Fitting an antibody to a helical surface of acyl carrier protein

A surface that mixes charged side chains, hydrophobic patches and exposed backbone poses a chemical problem: a binder must cover the nonpolar parts while supplying partners for the polar groups it takes out of water. The target here was such a surface on the acyl carrier protein of Candidatus Binatus sp., and the binder was an antibody Fv.

Target sequence: MTNEAILEKVRSIVAEVSEVEVARVTLESSPTNLEEWDSLAQVNIVLSLEQEFGHQFSPEQIERMVSVEKILEVLTERPA

Starting heavy and light chains: VH: EVQLQQSGAELVKPGASVKISCKASGYTFTSYLMNWVKQSRGKSLEWIGYINPENGNTNYNQRFKGKATLTVDKSSSTAYIQLNSLTSEDSAVYYCARVLGILNFALAYWGQGTSVTVSS VL: DIVMTQTTSSLSASLGDRVTISCRASQDIYGDLNWYQQKPDGTVKLLLYYADELFSGVPSRFSGSGSGTDYSLTISNLEPEDIATYYCQQAFMLPRTFGGGTKLEIK

A model of the two together, with the target as the first chain:
């Protein structure tokens, strides 16, 4: 349940920033298979995630955020 | 046990400002978002915003930008809300509330509330 | 902003009754819906999160259900301590928003 709710938030953010229907956004969605997820969208997705979850991501974490699935991994890993 | 203790009631004149404190105990203050909620007499609850006590980052409901300022003092485990340019519409009870978890934003622990009355 | 609507502003019920309080979101919130109890003295407590998850220490006579835009809180076997106002709240997106509240009185 917790991971499902987080997934839906991430999907909603990606869809809104990329200006696509949420149904097009899956765990596998990434800049390589979702054309609308360009470099500007990536910046805005990261900023929106930081606001929604109330956390600031490190440069290393941001570099790992290369798909919905990878974003979930970053969000659910234990903070140090 | 988690406790949030707020400062006492305020009676202030229009145009003044007020700063309400919320002292946290029973948990690691910097690990959880602190939220503030307003309730006008006889009305529903309104979310004001959150502050991340670790780094001071905030997110405000647009309706409260310019009105409310959220801050923290890590050394005293205390969160604050400052309300500026007070009018009668700011008369309300103000609550601090801590999220349930790092990724769960349900408001699990609430302060007792601080009544602010703005009267001429 | 997501608008949360509780169309019943108040209701009366007898001790031992089963009551259901409804909450509707202006868009899908994917079960990210919390319920709060506010006692007459102003004390606020979390009852349920993620629509149906019971918060620690909350009696099992409280339960939640719903999905999409439609959610409900059910109180079985109503007790005197349940005199309160009940608020739903979505945490799916910012700003977080509350319903208008449902005041429960015991006749």
């Amino acid at each position: 349940m917790t991971n499902e709710a987080i997934l839906e938030k991430v999907r909603s953010i990606v869809a809104e920033v990329s200006e696509v229907e949420v149904a097009r956004v899956t765990l596998e969605s990434s800049p390589t298979n979702l054309e609308e997820w360009d470099s500007l969208a990536q910046v805005n997705i990261v900023l929106s995630l930081e606001q929604e979850f109330g956390h600031q991501f490190s440069p290393e974490q941001i570099e790992r955020m290369v798909s919905v699935e990878k974003i979930l991994e970053v969000l659910t890993e234990r903070p140090a | 046990e988690v406790q949030l203790q707020q400062s006492g009631a305020e009676l202030v004149k229009p145009g003044a400002s007020v700063k309400i404190s919320c002292k946290a105990s029973g948990y690691t203050f910097t690990s959880y978002l602190m939220n503030w909620v307003k309730q006008s007499r006889g009305k529903s609850l309104e979310w004001i915003g959150y502050i991340n006590p670790e780094n001071g980052n905030t997110n405000y409901n647009q309706r409260f930008k310019g009105k409310a300022t959220l801050t923290v003092d890590k050394s005293s485990s205390t969160a604050y809300i400052q309300l500026n340019s007070l009018t009668s519409e700011d008369s309300a009870v103000y609550y601090c509330a801590r999220v349930l978890g790092i990724l769960n934003f349900a408001l699990a622990y609430w302060g007792q509330g601080t009544s602010v009355t703005v009267s001429s | 902003d997501i608008v949360m609507t509780q169309t019943t502003s108040s209701l009366s019920a007898s001790l031992g009754d089963r009551v259901t309080i409804s909450c509707r979101a202006s868009q899908d919130i994917y079960g990210d819906l919390n319920w709060y109890q506010q006692k007459p003295d102003g004390t606020v407590k979390l009852l349920l999160y993620y629509a149906d998850e019971l918060f620690s220490g909350v009696p099992s006579r409280f339960s939640g259900s719903g999905s999409g835009t439609d959610y409900s809180l059910t109180i079985s076997n109503l007790e005197p301590e349940d005199i309160a106002t009940y608020y739903c709240q979505q945490a799916f997106m910012l700003p977080r928003t509350f319903g208008g509240g449902t005041k429960l009185e015991i006749k």

Residues are numbered sequentially along each chain, not by an antibody convention. All structures and binding changes came from a computational model of the interface, and none was measured.

At the start, the light chain lay against the target helix bearing Glu8 and Lys9, while the heavy chain covered the target's Gln51 to Gly54 and a hydrophobic patch around Phe53. Each variant was made from, and compared with, the best design so far, called the incumbent.

Variant 1. With heavy-chain Tyr50→Glu and light-chain Tyr30→Ile, predicted affinity fell sharply. Heavy-chain Tyr50 had hydrogen-bonded to the backbone of the target's Gln51 and rested on Gly54, while light-chain Tyr30 had covered the target's Glu8. The variant had no reliable modelled pose. Losing either ring could have been responsible, as could adding a carboxylate near an acidic stretch of target.

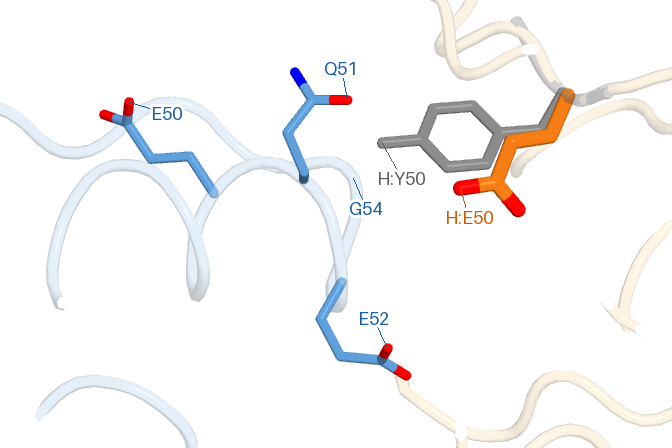
Heavy-chain Tyr50→Glu, laid onto the earlier design's pose near the target's Glu50, Gln51, Glu52 and Gly54, with the old side chain gray, the new one orange and target residues blue. In every panel, a dashed line is a polar contact in that particular model; the discussion ignores those that don't recur across predictions.

Variant 2. Scoring placed heavy-chain Tyr50→Ser with light-chain Asp32→Gly far below the incumbent. Serine kept a hydroxyl but lacked tyrosine's reach, and glycine removed the carboxylate that had formed a salt bridge with the target's Lys9. No dependable complex emerged, and the two losses could not be weighed separately.

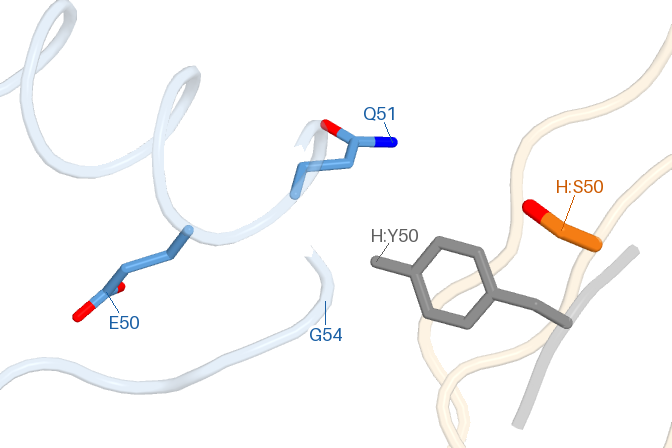
Heavy-chain Tyr50→Ser beside the target's Glu50, Gln51 and Gly54.

Variant 3. Heavy-chain Tyr50→Trp with heavy-chain Ile102→Met gave weaker computed binding. Tryptophan still covered the target's Gly54 but lost the hydrogen bond to the Gln51 backbone. Methionine, like isoleucine, only grazed the target's Phe53. Heavy-chain Asn55 gained a bond to the target's Gln56, but light-chain contacts with its Ser12, Gln51 and the Glu52 backbone disappeared. The larger ring may have unsettled the fit, although it was not tested alone.

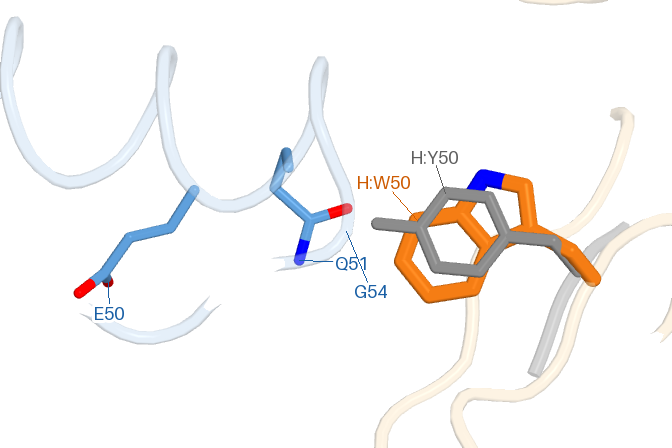
Heavy-chain Tyr50→Trp beside the target's Glu50, Gln51 and Gly54.

Variant 4. Heavy-chain Leu103→Gly was tried, and binding dropped steeply in the model. From the third heavy-chain loop, the leucine had nestled against the target's Ile6, Phe53 and Thr76. Without it, the binder could not be placed with confidence. Glycine presumably left this hydrophobic patch uncovered and may also have loosened the loop.

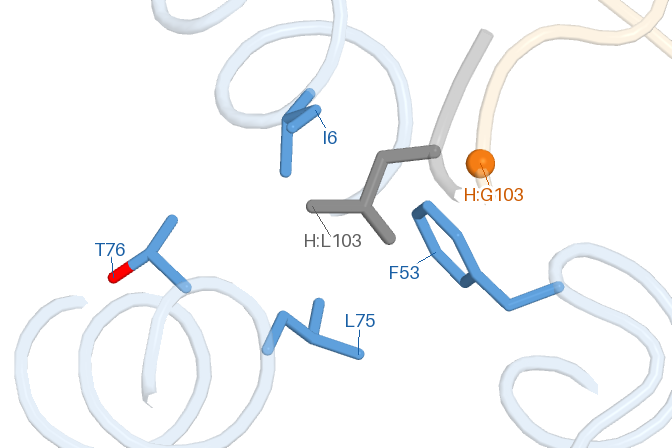
Heavy-chain Leu103→Gly with the target's Ile6, Phe53, Leu75 and Thr76.

Variant 5. When light-chain Tyr30→Phe was introduced, predicted binding improved, and this variant became the incumbent. Both rings lay against the target's Glu8, so the contacts did not explain the gain. The tyrosine hydroxyl had made no hydrogen bond to the target, and removing it may have lowered the cost of shedding water.

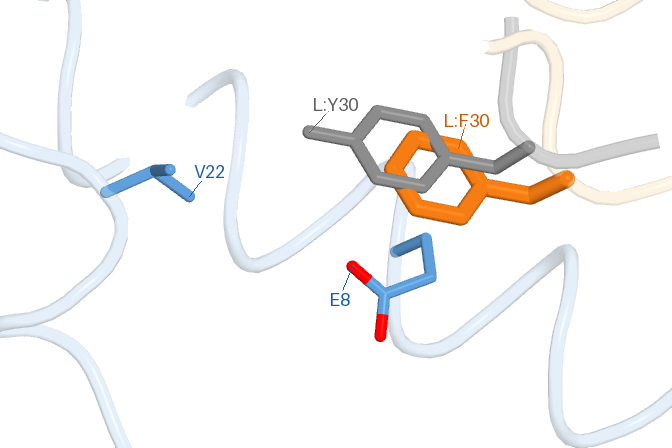
Light-chain Tyr30→Phe with the target's Glu8 and Val22.

Variant 6. Following heavy-chain Phe105→Tyr and light-chain Arg96→Ile, expected affinity decreased greatly. Phe105 had pressed against the target's Phe53. Arg96, despite lying near the like charge of the target's Lys9, had formed a salt bridge with Glu52 and a hydrogen bond to its backbone. No trustworthy pose remained. Either a hydroxyl in a nonpolar contact or the loss of the arginine could have accounted for this.

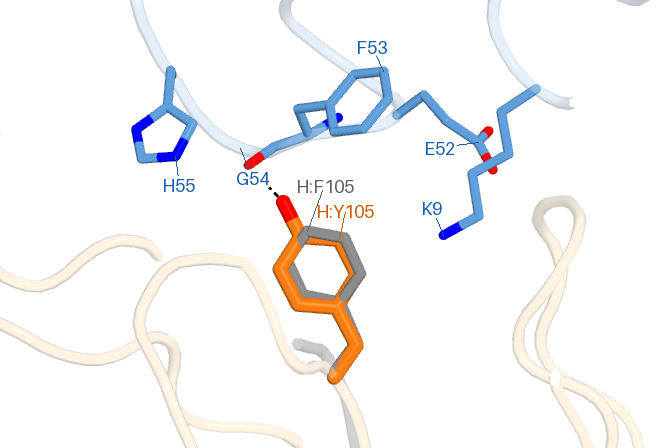
Heavy-chain Phe105→Tyr among the target's Lys9, Glu52, Phe53, Gly54 and His55.

Variant 7. Heavy-chain Leu33→Asn with light-chain Ala91→Ser scored below the incumbent. Leucine had lain over the target's Gly54, whereas asparagine hydrogen-bonded to that residue's backbone. Serine preserved the bond from the light-chain backbone to the target's Lys9. A new hydrogen bond must repay the ones given up to water, and this one may not have, though either swap could have caused the decline.

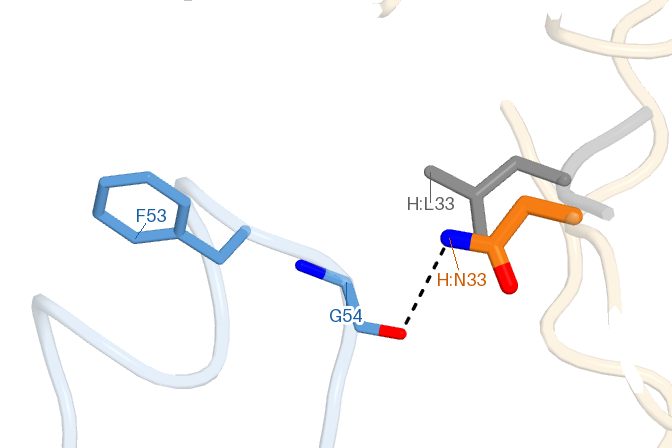
Heavy-chain Leu33→Asn beside the target's Phe53 and Gly54.

Variant 8. Tighter binding was computed for heavy-chain Asn57→Ser with heavy-chain Ile102→Arg, and both were carried forward. Position 57 only brushed the target's Gln56, before and after. Ile102 had made glancing contact with the target's Phe53, but arginine reached the backbone of its Leu75 and formed a hydrogen bond. Carbonyls at the end of a helix often lack partners, which suits a long, positively charged donor.

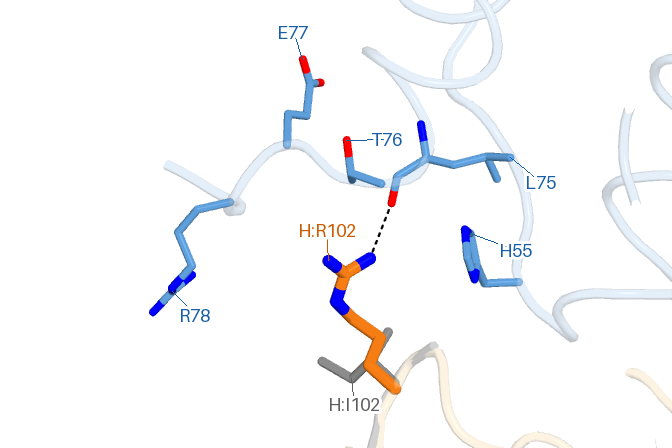
Heavy-chain Ile102→Arg with the target's His55, Leu75, Thr76, Glu77 and Arg78.

Variant 9. Heavy-chain Leu33→Gln was tried with light-chain Phe30→Ala, and modelled binding dropped heavily. The swaps replaced the nonpolar cover over the target's Gly54 with an amide and removed the ring from its Glu8. The resulting pose was too uncertain to read. Lost packing was a plausible cause at either position.

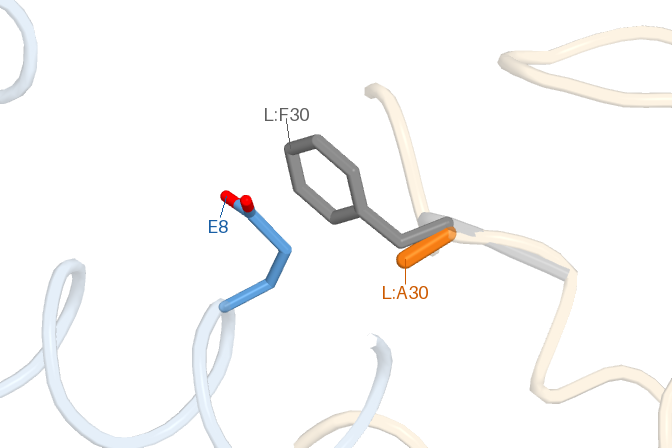
Light-chain Phe30→Ala, laid onto the earlier design's pose beside the target's Glu8.

Variant 10. When heavy-chain Ser57→Asn restored the original residue, predicted binding was essentially unchanged, and the incumbent kept its serine. Both side chains merely skimmed the target's Gln56. Because the arginine remained in place, this reversal pointed to heavy-chain Arg102 as the source of the gain in variant 8.

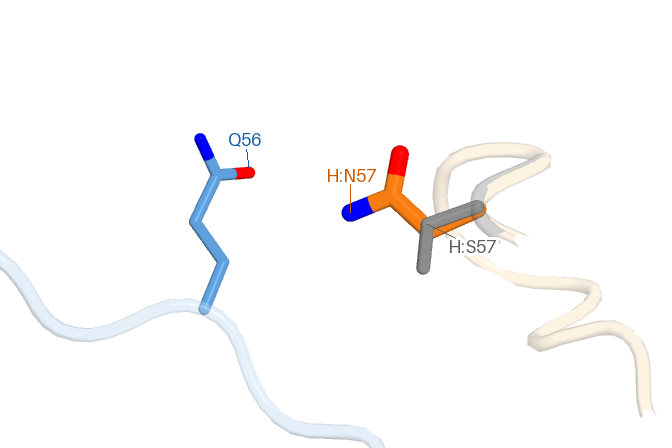
Heavy-chain Ser57→Asn beside the target's Gln56.

Variant 11. Computed affinity decreased sharply following heavy-chain Leu33→Tyr and heavy-chain Arg102→Asn. The model found no convincing arrangement of the complex. Tyrosine may have been too bulky for the space over the target's Gly54, and asparagine was probably too short to replace arginine's bond to the target's Leu75 backbone.

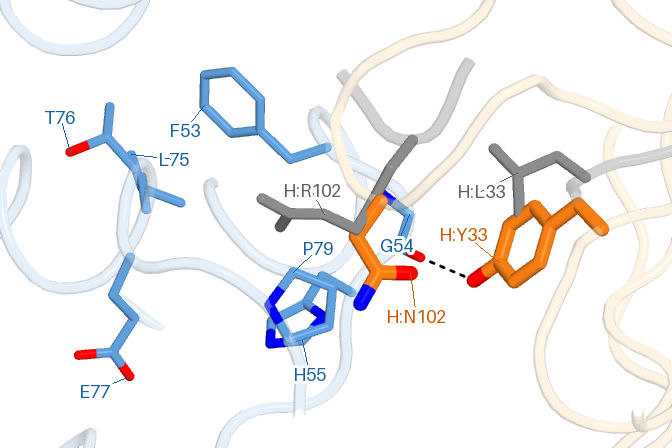
Heavy-chain Arg102→Asn and Leu33→Tyr with the target's Phe53, Gly54, His55, Leu75 and neighbouring residues.

Variant 12. Scoring put light-chain Phe92→Glu far beneath the incumbent. The ring had lain across the target's Glu8 and Lys9, whose side chains offer hydrocarbon stems beneath their charged tips. Glutamate might in principle have paired with the lysine, but no reliable pose was obtained. It probably sacrificed the broad nonpolar contact and met repulsion from the target's Glu8.

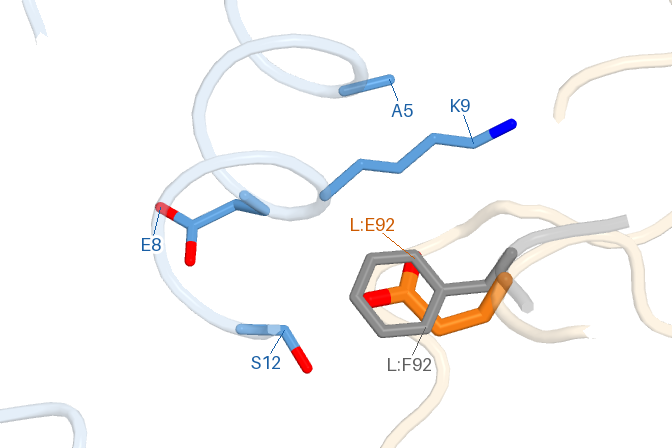
Light-chain Phe92→Glu, laid onto the earlier design's pose near the target's Ala5, Glu8, Lys9 and Ser12.

Variant 13. Much weaker binding was computed for heavy-chain Arg102→Lys with heavy-chain Leu103→Phe. Lysine lay against the target's His55 instead of bonding to the Leu75 backbone. Phenylalanine kept contact with the target's Phe53 and reached Leu75, but left Ile6 and Thr76. New bonds from heavy-chain Asn55 and Ser57 to the target's Gln56 did not compensate. Preserving charge and hydrophobicity was apparently insufficient when the shapes changed.

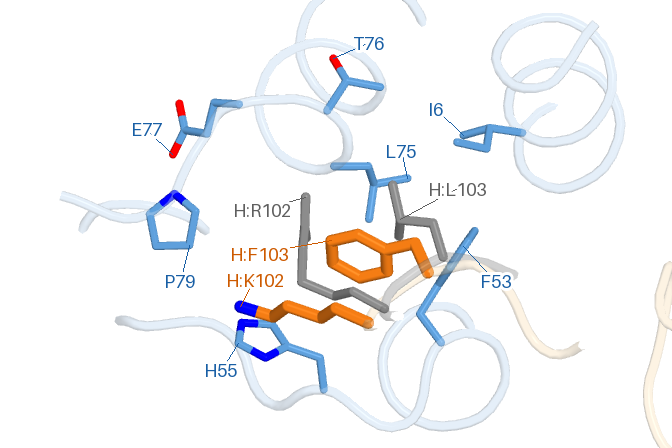
Heavy-chain Leu103→Phe and Arg102→Lys with the target's Ile6, Phe53, His55, Leu75 and Thr76.

Variant 14. Light-chain Tyr50→Ser was tried with light-chain Ala91→Thr, and binding rose in the model, making this the incumbent. The tyrosine by then only grazed the target's Thr2 and Ala5, and serine just reached its Met1. Threonine retained the backbone bond to the target's Lys9. Elsewhere, heavy-chain Asn55 and Ser57 bonded to the target's Gln56, and light-chain Leu94 settled against its Glu52. The gain may have come from a subtle reseating of the antibody, and neither swap could be credited alone.

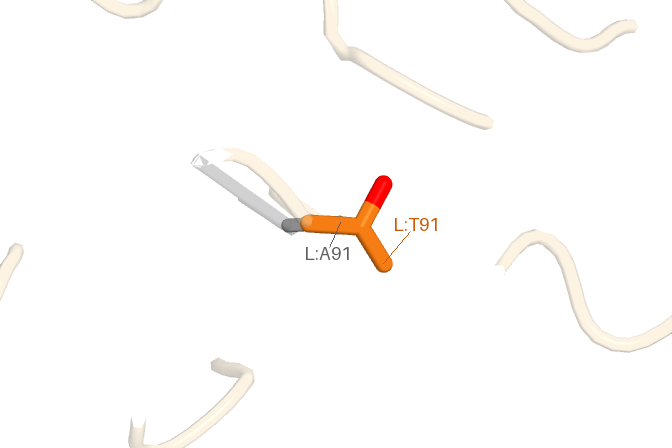
Light-chain Ala91→Thr, with no target residue close enough to be drawn.

Variant 15. When heavy-chain Leu33→Phe and light-chain Thr91→Ile were introduced, predicted binding was greatly weakened. Both positions kept their contacts, with the target's Gly54 and Lys9 respectively, and light-chain Asp32 gained one with its Ala5. However, heavy-chain Leu103 lost its packing against the target's Phe53, and heavy-chain Ser57 its bond to Gln56. Added bulk at either position may have displaced neighbouring loops.

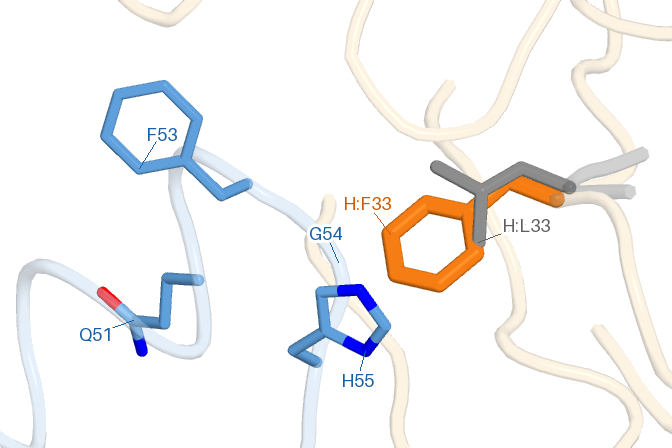
Heavy-chain Leu33→Phe with the target's Gln51, Phe53, Gly54 and His55.

Variant 16. Predicted affinity fell steeply following light-chain Leu94→Tyr. Leucine had fitted against the target's Gln51 and Glu52. Tyrosine kept Glu52 and bonded to its backbone, and new contacts appeared at the target's Met1, Thr2 and Glu4. Yet heavy-chain Ser57, Asn59 and Arg102 lost their hydrogen bonds to the target's Gln56, Gln51 and Leu75. The larger side chain seemed to have tipped the antibody, gaining contacts on one side at the expense of the other.

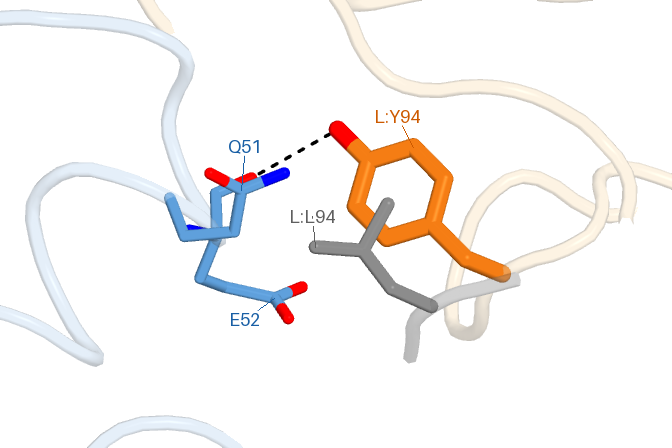
Light-chain Leu94→Tyr beside the target's Gln51 and Glu52.

Variant 17. Heavy-chain Tyr50→Ser, on its own, scored far below the incumbent. Serine made no lasting contact with the target, losing both the packing on Gly54 and the bond to the Gln51 backbone. Heavy-chain Asn59 shifted from the side chain of the target's Gln51 to its backbone, without rescuing the result. Together with the glutamate and tryptophan variants, this suggested that the position needed both a ring and a well-placed hydroxyl.

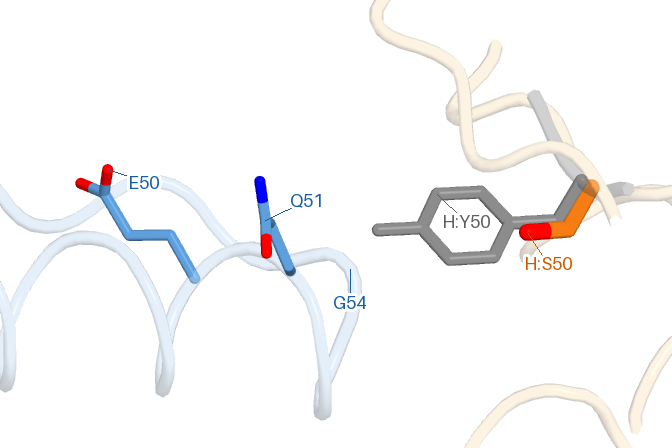
Heavy-chain Tyr50→Ser with the target's Glu50, Gln51 and Gly54.

The best design was variant 14, which carried heavy-chain Asn57→Ser and Ile102→Arg with light-chain Tyr30→Phe, Tyr50→Ser and Ala91→Thr. It was predicted to bind far better than the starting antibody, and its interface was modelled with confidence.

Final heavy and light chains: VH: EVQLQQSGAELVKPGASVKISCKASGYTFTSYLMNWVKQSRGKSLEWIGYINPENGSTNYNQRFKGKATLTVDKSSSTAYIQLNSLTSEDSAVYYCARVLGRLNFALAYWGQGTSVTVSS VL: DIVMTQTTSSLSASLGDRVTISCRASQDIFGDLNWYQQKPDGTVKLLLYSADELFSGVPSRFSGSGSGTDYSLTISNLEPEDIATYYCQQTFMLPRTFGGGTKLEIK

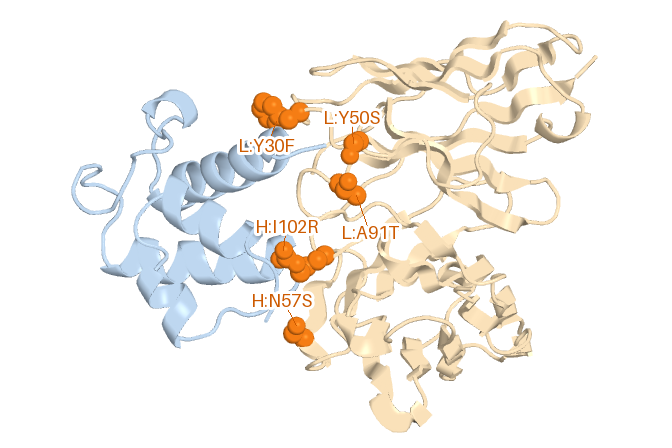
The final complex, with the target pale blue, the binder pale orange and the side chains that differ from the start shown as orange spheres.

On the heavy chain, the predictions favored Leu103 in the patch formed by the target's Ile6, Phe53 and Thr76, and Tyr50 over its Gly54 and Gln51 backbone. They also favored the long donor Arg102, which in the final model bonded to the backbone of the target's Leu75 and Glu77 and lay against Pro79. Heavy-chain Leu33 and Phe105 supplied nonpolar cover for the target's Gly54 and Phe53, although they were changed only in paired swaps. Small polar residues lined the edge, where position 57 accepted serine or asparagine.

On the light chain, the predictions favored phenylalanine at 30 and 92 against the target's Glu8 and Lys9 helix, a compact leucine at 94, and the pairing of Ser50 with Thr91. The best design also kept the salt bridges from light-chain Asp32 to the target's Lys9 and from light-chain Arg96 to its Glu52, though neither was tested in isolation. The changes to avoid, on this computed evidence, were shrinking heavy-chain 50 or 103, putting an acid at light-chain 92, and adding bulk at light-chain 94 or, less certainly, heavy-chain 33.